Q: The target is a ferredoxin from Actinomycetes: MRPHVDPTRCRGYGVCHEIADRHFATDDWGLAWATNGPSYSADRTAVDAAIAACPFDAIRWIDTADQDRNRSD

The starting antibody Fv, numbered sequentially along each chain, is: VH: EVQLVESGGGLVQPKGSLKLSCAASGFTFSDYAMNWVRQAPGKGLEWVARILKKSNSYATYYADSVKDRFTISRDDSQSMLYLQMNNLKTEDTAMYYCVRRPLIYVNGMYVFYLDYWGQGTLVTVSA VL: DIQMTQSTSSLSASLGDRVTISCRASQDIFDFLNWYQQKPDGTVKVLIYYTDNLQSGVPSRFSGSGSGTDYSLTISNLEQEDIATYFCQQSMRIRMTFGGGTKLEIK

Co-folded model of the target and the binder:
Amino acid sequence: MRPHVDPTRCRGYGVCHEIADRHFATDDWGLAWATNGPSYSADRTAVDAAIAACPFDAIRWIDTADQDRNRSD
Amino acid sequence: EVQLVESGGGLVQPKGSLKLSCAASGFTFSDYAMNWVRQAPGKGLEWVARILKKSNSYATYYADSVKDRFTISRDDSQSMLYLQMNNLKTEDTAMYYCVRRPLIYVNGMYVFYLDYWGQGTLVTVSA
Amino acid sequence: DIQMTQSTSSLSASLGDRVTISCRASQDIFDFLNWYQQKPDGTVKVLIYYTDNLQSGVPSRFSGSGSGTDYSLTISNLEQEDIATYFCQQSMRIRMTFGGGTKLEIK
């Protein structure tokens, strides 16, 4: 299980980076992506706080297989 | 009492450099993201730059009009915000404000706004 | 960048009047809209954040409303101290932008 930012929902608010900086990065526009920390199970509280804070519901937990399946069109 | 006091403005020629300072007091400076906002004479407000907290690795953001020419920085031990301005242009003539930006929780939402502003320091870029 | 438009640049009203200042965003900003007051001496303070939340210490005659792309600041029972320029500002994007300002004068 790992965090994932849905690029179709993210609008560049940037709150996920401010709440969980080890798990999310933003570009110059504030559009976010998940970064791989050493162990995100140890940081689950921070990721769950970022999920709750995102006003666009852009962040969720996925596994590696779900990540590949979500690319399927 | 929150206070933000800017300094370092003045008259400078095009392509020159200037460094602005902002002394903060009355709050825990290291707990806040900080911004510079400017206003050209007779014009509106324009956001210039932001620097985040240490917990956000001091991430910085810039308006396109100043990117690669201006550098925002902070010294949390001295409660100081800075703006290094290089390769100045006449378009950079403005009052420069030091501005505090909290992150607050309201109505089930985390929101950003610019809650305290300094009095500003004037930068004039003229041949 | 999100463009913020205040179509009225200057506005004149009488003491005791109710005035409304409009602000339009170039796209939906999801209520992430703030209002600032700049006094003639150049001092700036926040009035309203997140569309309709009044900052502590701001008189209750100020109120905000709107949604989507269209937002308003209303001042009821206008007072002399309300002579100022008013700016809207979107905070949905990291690259925040301001409206051009509405200068309020009291005749």

A: All structures and outcomes here come from computer prediction, not from measurement.

Q: Take VH M to R at position 109 and F to Y at 112, with VL R to N at 93. Is this variant an improvement over the starting design?

A: Yes, a predicted improvement. VH Y112 keeps phenylalanine's packing against target Y13, V15 and E18, and adds hydrogen bonds to E18 and the Y13 and V15 backbone, as its hydroxyl allows. VH R109 still lies against target P55 and now bonds to its backbone. VL N93 trades a bond to target R11's backbone for contact with G12. The credit can't be divided, but this becomes the parent.

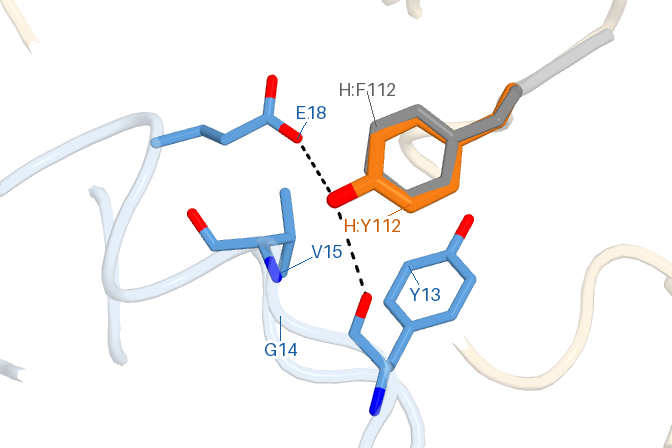
VH F to Y at 112 beside target Y13, V15 and E18, with the old side chain gray, the new orange and the target blue. The close-ups each come from a single predicted structure, whose polar contacts are dashed; the discussion ignores those that don't recur across predictions.

Q: With VH Y to L at position 112, VL F to Y at 30 and VL I to T at 94, is the effect on affinity positive, negative or null?

A: Strongly negative, as modelled. VH L112 reaches only target Y13 and loses all of tyrosine's hydrogen bonds, the likeliest cost. VL Y30 keeps target F56 but loses R11. VL T94 adds bonds to the target's D28 and G30 backbone but leaves W29.

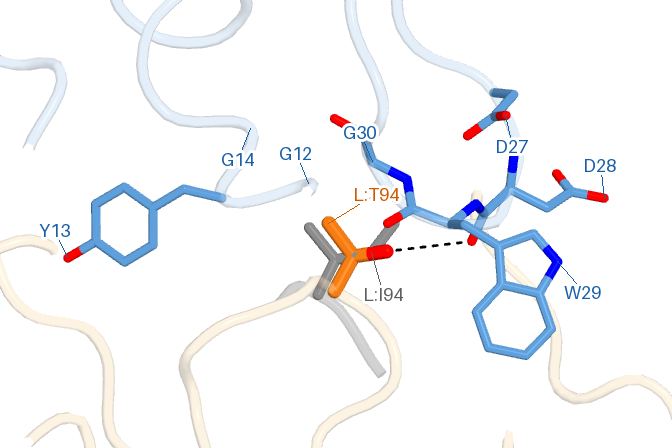
VL I to T at 94 near target G12, D28, W29 and G30.

Q: I need a binder at least as good as the parent. Does VH S to T at position 57 and Y to M at 112, with VL I to T at 94, clear that bar?

A: No, it is predicted to fall short. VH M112 packs against target Y13 and V15 but lets go of E18 and the hydrogen bonds. VH T57 loses serine's faint contact with target D21. VL T94 adds bonds to the target backbone from D28 to G30, apparently too little compensation.

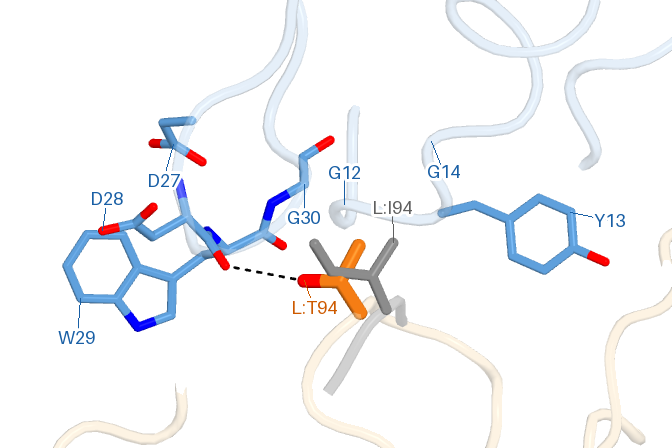
VL I to T at 94 beside target D28, W29 and G30.

Q: Weaker or stronger: VH L to D at position 52, S to N at 55 and R to N at 101, with VL F to I at 32?

A: Much weaker in the prediction, with no reliable placement on the target. In the parent, VH L52 rests against target E18 and VH R101 forms a salt bridge with it. Removing that positive charge while adding a nearby acid plausibly repels E18. VL F32's ring, which meets target Y13 and P55, is also gone.

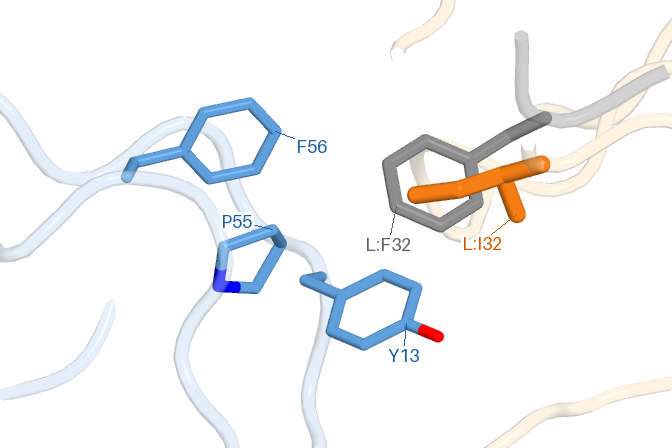
VL F to I at 32 near target Y13, P55 and F56.

Q: Would VH S to E at position 57, R to G at 101 and V to T at 111, with VL F to H at 32, disrupt binding?

A: Yes, severe disruption is predicted, and the binding position is uncertain. Again the salt bridge from VH R101 to target E18 is removed and VL F32 is replaced. VH E57 may also clash in charge with target D21.

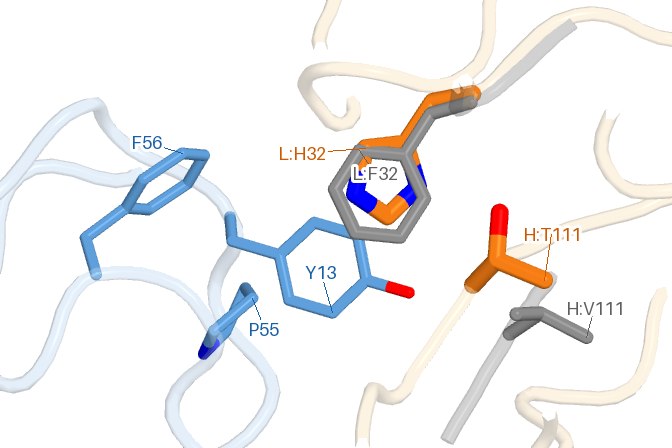
VL F to H at 32 and VH V to T at 111, overlaid on the parent's pose near target Y13, P55 and F56.

Q: Is VH N to Y at position 56, S to N at 57 and V to E at 111, with VL I to E at 94, an improvement?

A: No, a large predicted step backward, with no dependable pose to explain it. In the parent, VH N56 bonds to the target's H17 and E18 backbone, and VL I94 nestles against target W29 and G30. Extra bulk at the first site, or new acids facing an acidic target, could be responsible.

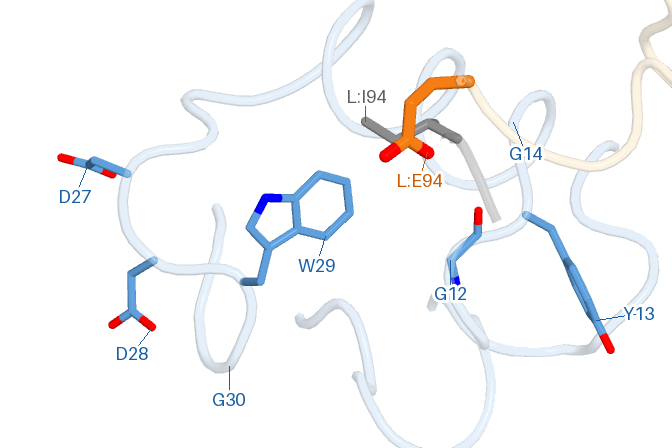
VL I to E at 94 near target G12, D28, W29 and G30.

Q: What is the effect of VH R to M at position 109, with VL N to Q at 93 and I to V at 94?

A: About null, computationally, so the parent stays. VH M109 retains packing with target P55 without the hydrogen bond. VL Q93 only grazes target R11 and G12, and VL V94 keeps W29 and G30 but loses a backbone bond to G12. This hints that VH Y112 matters most among the first variant's changes.

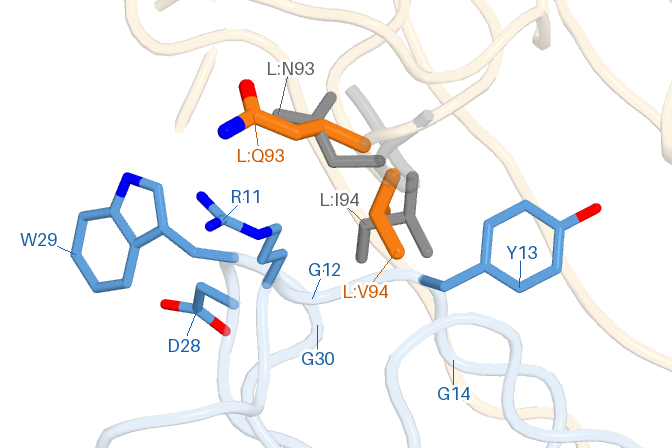
VL I to V at 94 and N to Q at 93 near target R11, G12, W29 and G30.

Q: Does VL M to E at position 96 at least match the parent?

A: No, its predicted binding falls short. Neither residue touches the target consistently, but VH Y112 loses its bonds to the target's Y13 and V15 backbone. The new charge may unsettle neighboring loops.

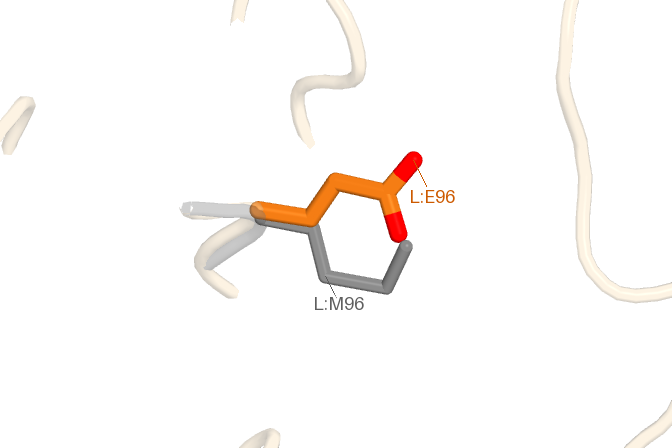
VL M to E at 96, with no target residue close enough to draw.

Q: Weaker or stronger: the binder with VH S to R at position 57?

A: Stronger, by prediction. Serine scarcely reaches target D21, whereas the long, positive arginine forms a salt bridge with it. That probably explains the gain from this single change, and the variant becomes the parent.

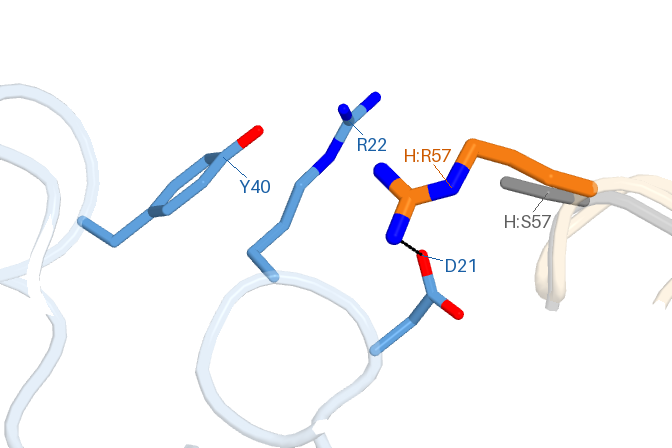
VH S to R at 57 beside target D21 and R22.

Q: Would VH N to G at position 56, with VL F to Y at 30, S to R at 91 and I to V at 94, disrupt binding?

A: No, it enhances modelled binding and becomes the parent. VH G56 bonds through its backbone to target H17 and D21, where asparagine reached only H17; glycine may let the loop settle closer. VL Y30 keeps its packing with target R11 and F56 and adds a hydrogen bond to R11. VL R91 bonds to the backbone of target Y13, which serine only brushed, while VH Y112 loses its bond there. VL V94 preserves isoleucine's contacts. No one change can claim the gain.

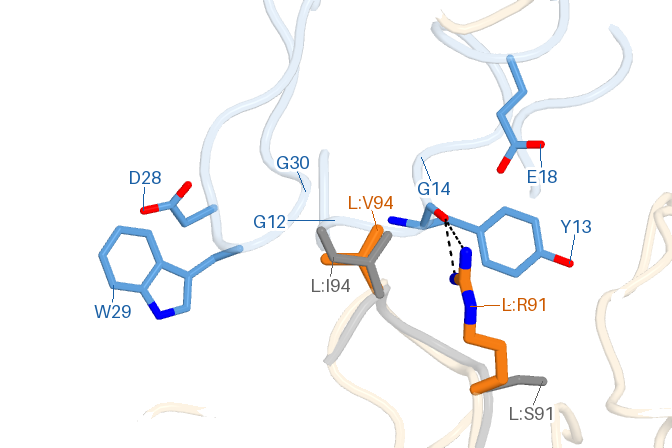
VL I to V at 94 and S to R at 91 near target G12, Y13, W29 and G30.

Q: Is VH Y to E at position 112 an improvement?

A: No, a major predicted setback. Tyrosine's packing and hydrogen bonds vanish, and glutamate finds no lasting partner, perhaps repelled by target E18. A new salt bridge from VH K53 to that residue doesn't compensate.

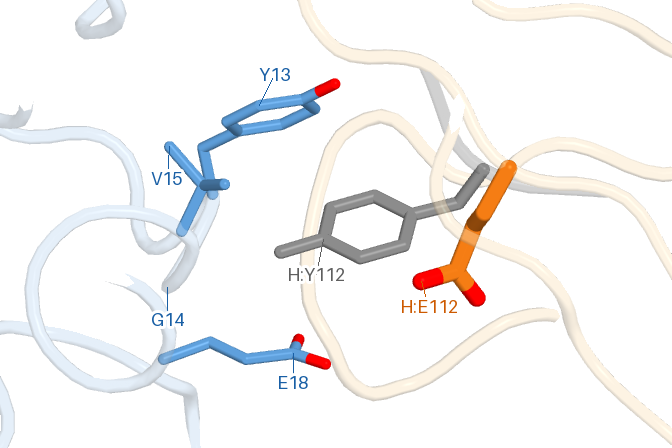
VH Y to E at 112 near target Y13, V15 and E18.

Q: What effect has VH Y to R at position 112, with VL F to L at 32 and N to S at 93?

A: A strongly negative one is predicted. VH R112 forms a salt bridge with target E18 and packs against Y13 and V15, but VH L52 leaves E18 and VL R91 loses its bond to target Y13. VL L32 keeps phenylalanine's partners, while VL S93 hardly meets target G12. Charge pairing may be a poor substitute for a ring's fit.

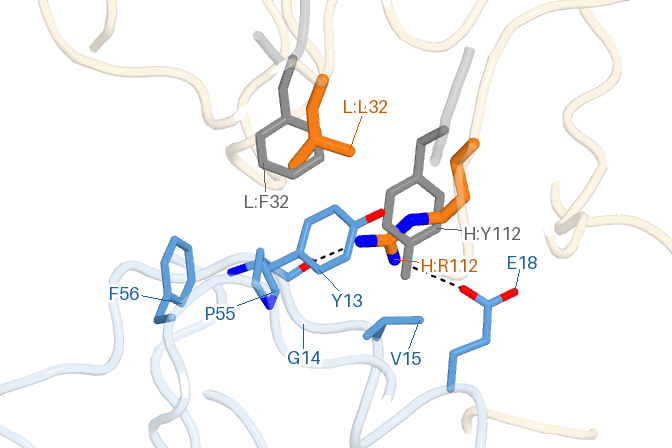
VH Y to R at 112 and VL F to L at 32 near target Y13, V15, E18 and P55.

Q: Does VH L to I at position 103 hold the parent's level?

A: Yes, it roughly matches it in the prediction, and the parent stays. Isoleucine touches target V15 more lightly than leucine, so close packing here seems dispensable.

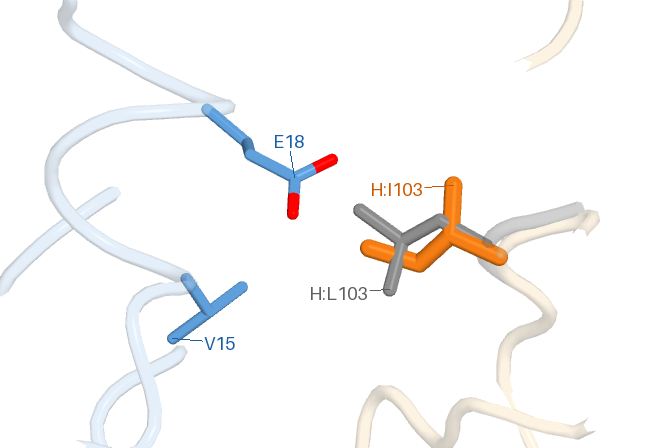
VH L to I at 103 near target V15 and E18.

Q: Weaker or stronger: VH R to Y at position 57, with VL Y to F at 30 and R to F at 91?

A: Far weaker, as computed. Each site keeps or gains packing but loses a hydrogen bond: VH 57 to target D21's backbone, VL 30 to target R11, and VL 91 to target Y13's backbone. VH S55 and G56 lose bonds too. Packing alone seems insufficient across these sites.

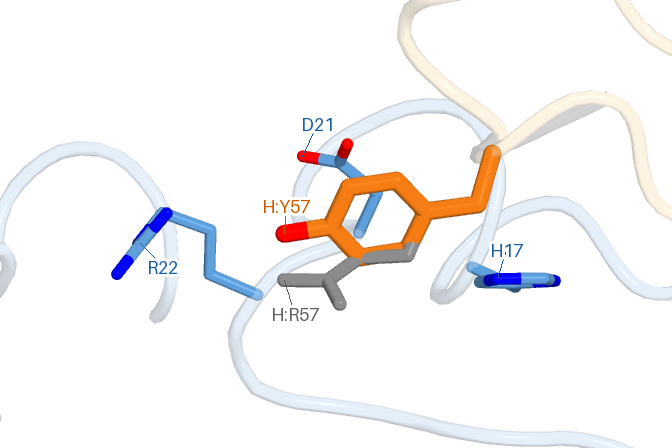
VH R to Y at 57 beside target H17, D21 and R22.

Q: Would VH Y to K at position 112 disrupt binding?

A: Yes, badly, in the prediction. Lysine forms a salt bridge with target E18 and bonds to Y13's backbone, but abandons V15, and VL R91 loses its bond to target Y13. This lone change suggests that complementary charge can't replace the ring.

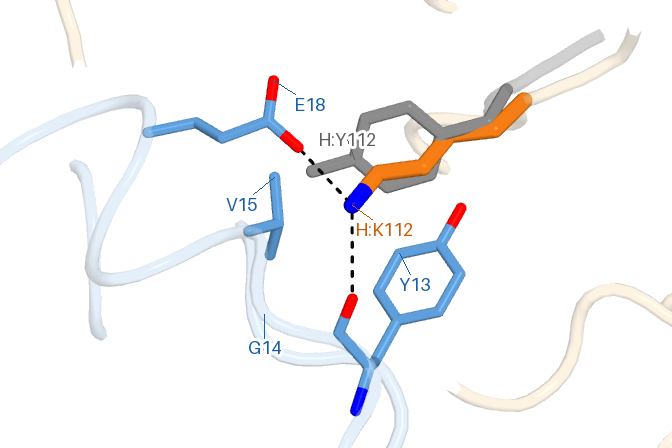
VH Y to K at 112 near target Y13, V15 and E18.

Q: Is VH Y to P at position 112 an improvement?

A: No, a big step backward is predicted. Proline touches only target Y13, losing V15 and E18. It is short, cannot donate hydrogen bonds and may distort the loop.

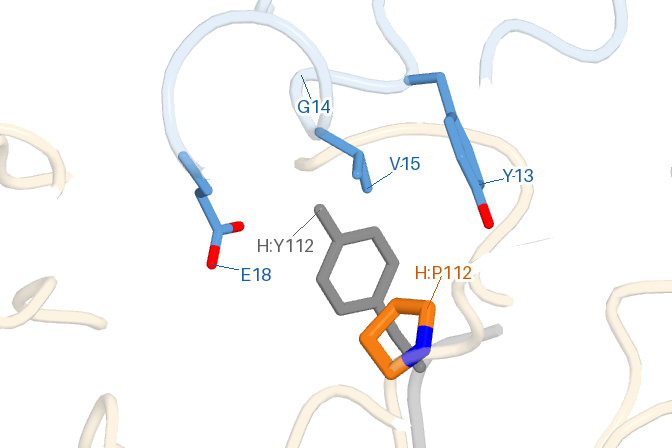
VH Y to P at 112 near target Y13, V15 and E18.

Q: Positive, negative or null: VH R to H at position 109, with VL Y to W at 30, N to Q at 93 and V to W at 94?

A: Sharply negative, as modelled. VL W30 loses target R11, VL W94 loses target W29, and VH H109 and VL Q93 merely skim the target. The salt bridge between VH K67 and target D28 also disappears. The tryptophans may be too bulky for close approach.

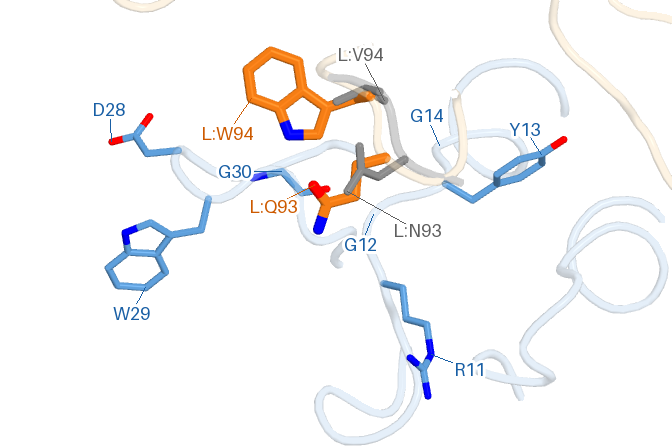
VL V to W at 94 and N to Q at 93 near target R11, G12, W29 and G30.

Q: Does VH Y to N at position 112, with VL F to D at 32, R to I at 91 and R to L at 95, reach the parent's level?

A: No, it is predicted to fall far short, without a trustworthy pose. Three of the replaced residues contact target Y13 in the parent, and VL R95 lies against target W29. Losing so much together probably undermines the interface.

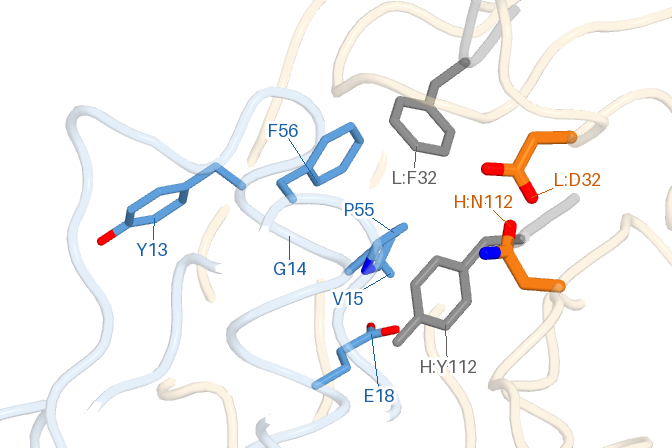
VH Y to N at 112 and VL F to D at 32 near target Y13, V15, E18 and P55.

Q: Which design is best overall?

A: The current parent, predicted to bind far better than the start, though its interface is only moderately certain. It carries the changes to VH G56, R57, R109 and Y112, and VL Y30, R91, N93 and V94.

Its sequence is: VH: EVQLVESGGGLVQPKGSLKLSCAASGFTFSDYAMNWVRQAPGKGLEWVARILKKSGRYATYYADSVKDRFTISRDDSQSMLYLQMNNLKTEDTAMYYCVRRPLIYVNGRYVYYLDYWGQGTLVTVSA VL: DIQMTQSTSSLSASLGDRVTISCRASQDIYDFLNWYQQKPDGTVKVLIYYTDNLQSGVPSRFSGSGSGTDYSLTISNLEQEDIATYFCQQRMNVRMTFGGGTKLEIK

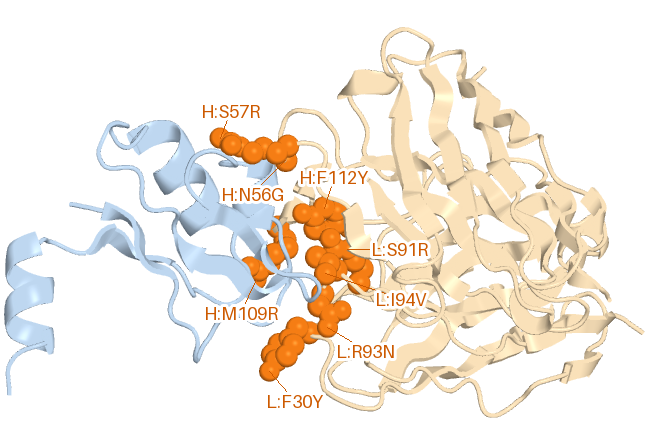
The final complex, with the target pale blue, the binder pale orange and side chains that differ from the start as orange spheres.

Q: What does this target want from a binder?

A: The predictions most clearly favor tyrosine at VH 112, combining packing and hydrogen bonding across target Y13, V15 and E18. They also favor arginine at VH 57, facing target D21. VH R101 and K67 supply salt bridges to target E18 and D28, though neither is changed alone.

With support only from combined changes, they favor glycine at VH 56, hydrogen-bonding VL Y30 and R91 toward target R11 and Y13, VL F32 against target Y13 and P55, and valine or isoleucine at VL 94 against target W29 and G30. VH 103 and 109 appear more tolerant.

They disfavor non-aromatic replacements at VH 112, even positive ones, new acids in the binding loops, and probably tryptophan's bulk at VL 30 and 94.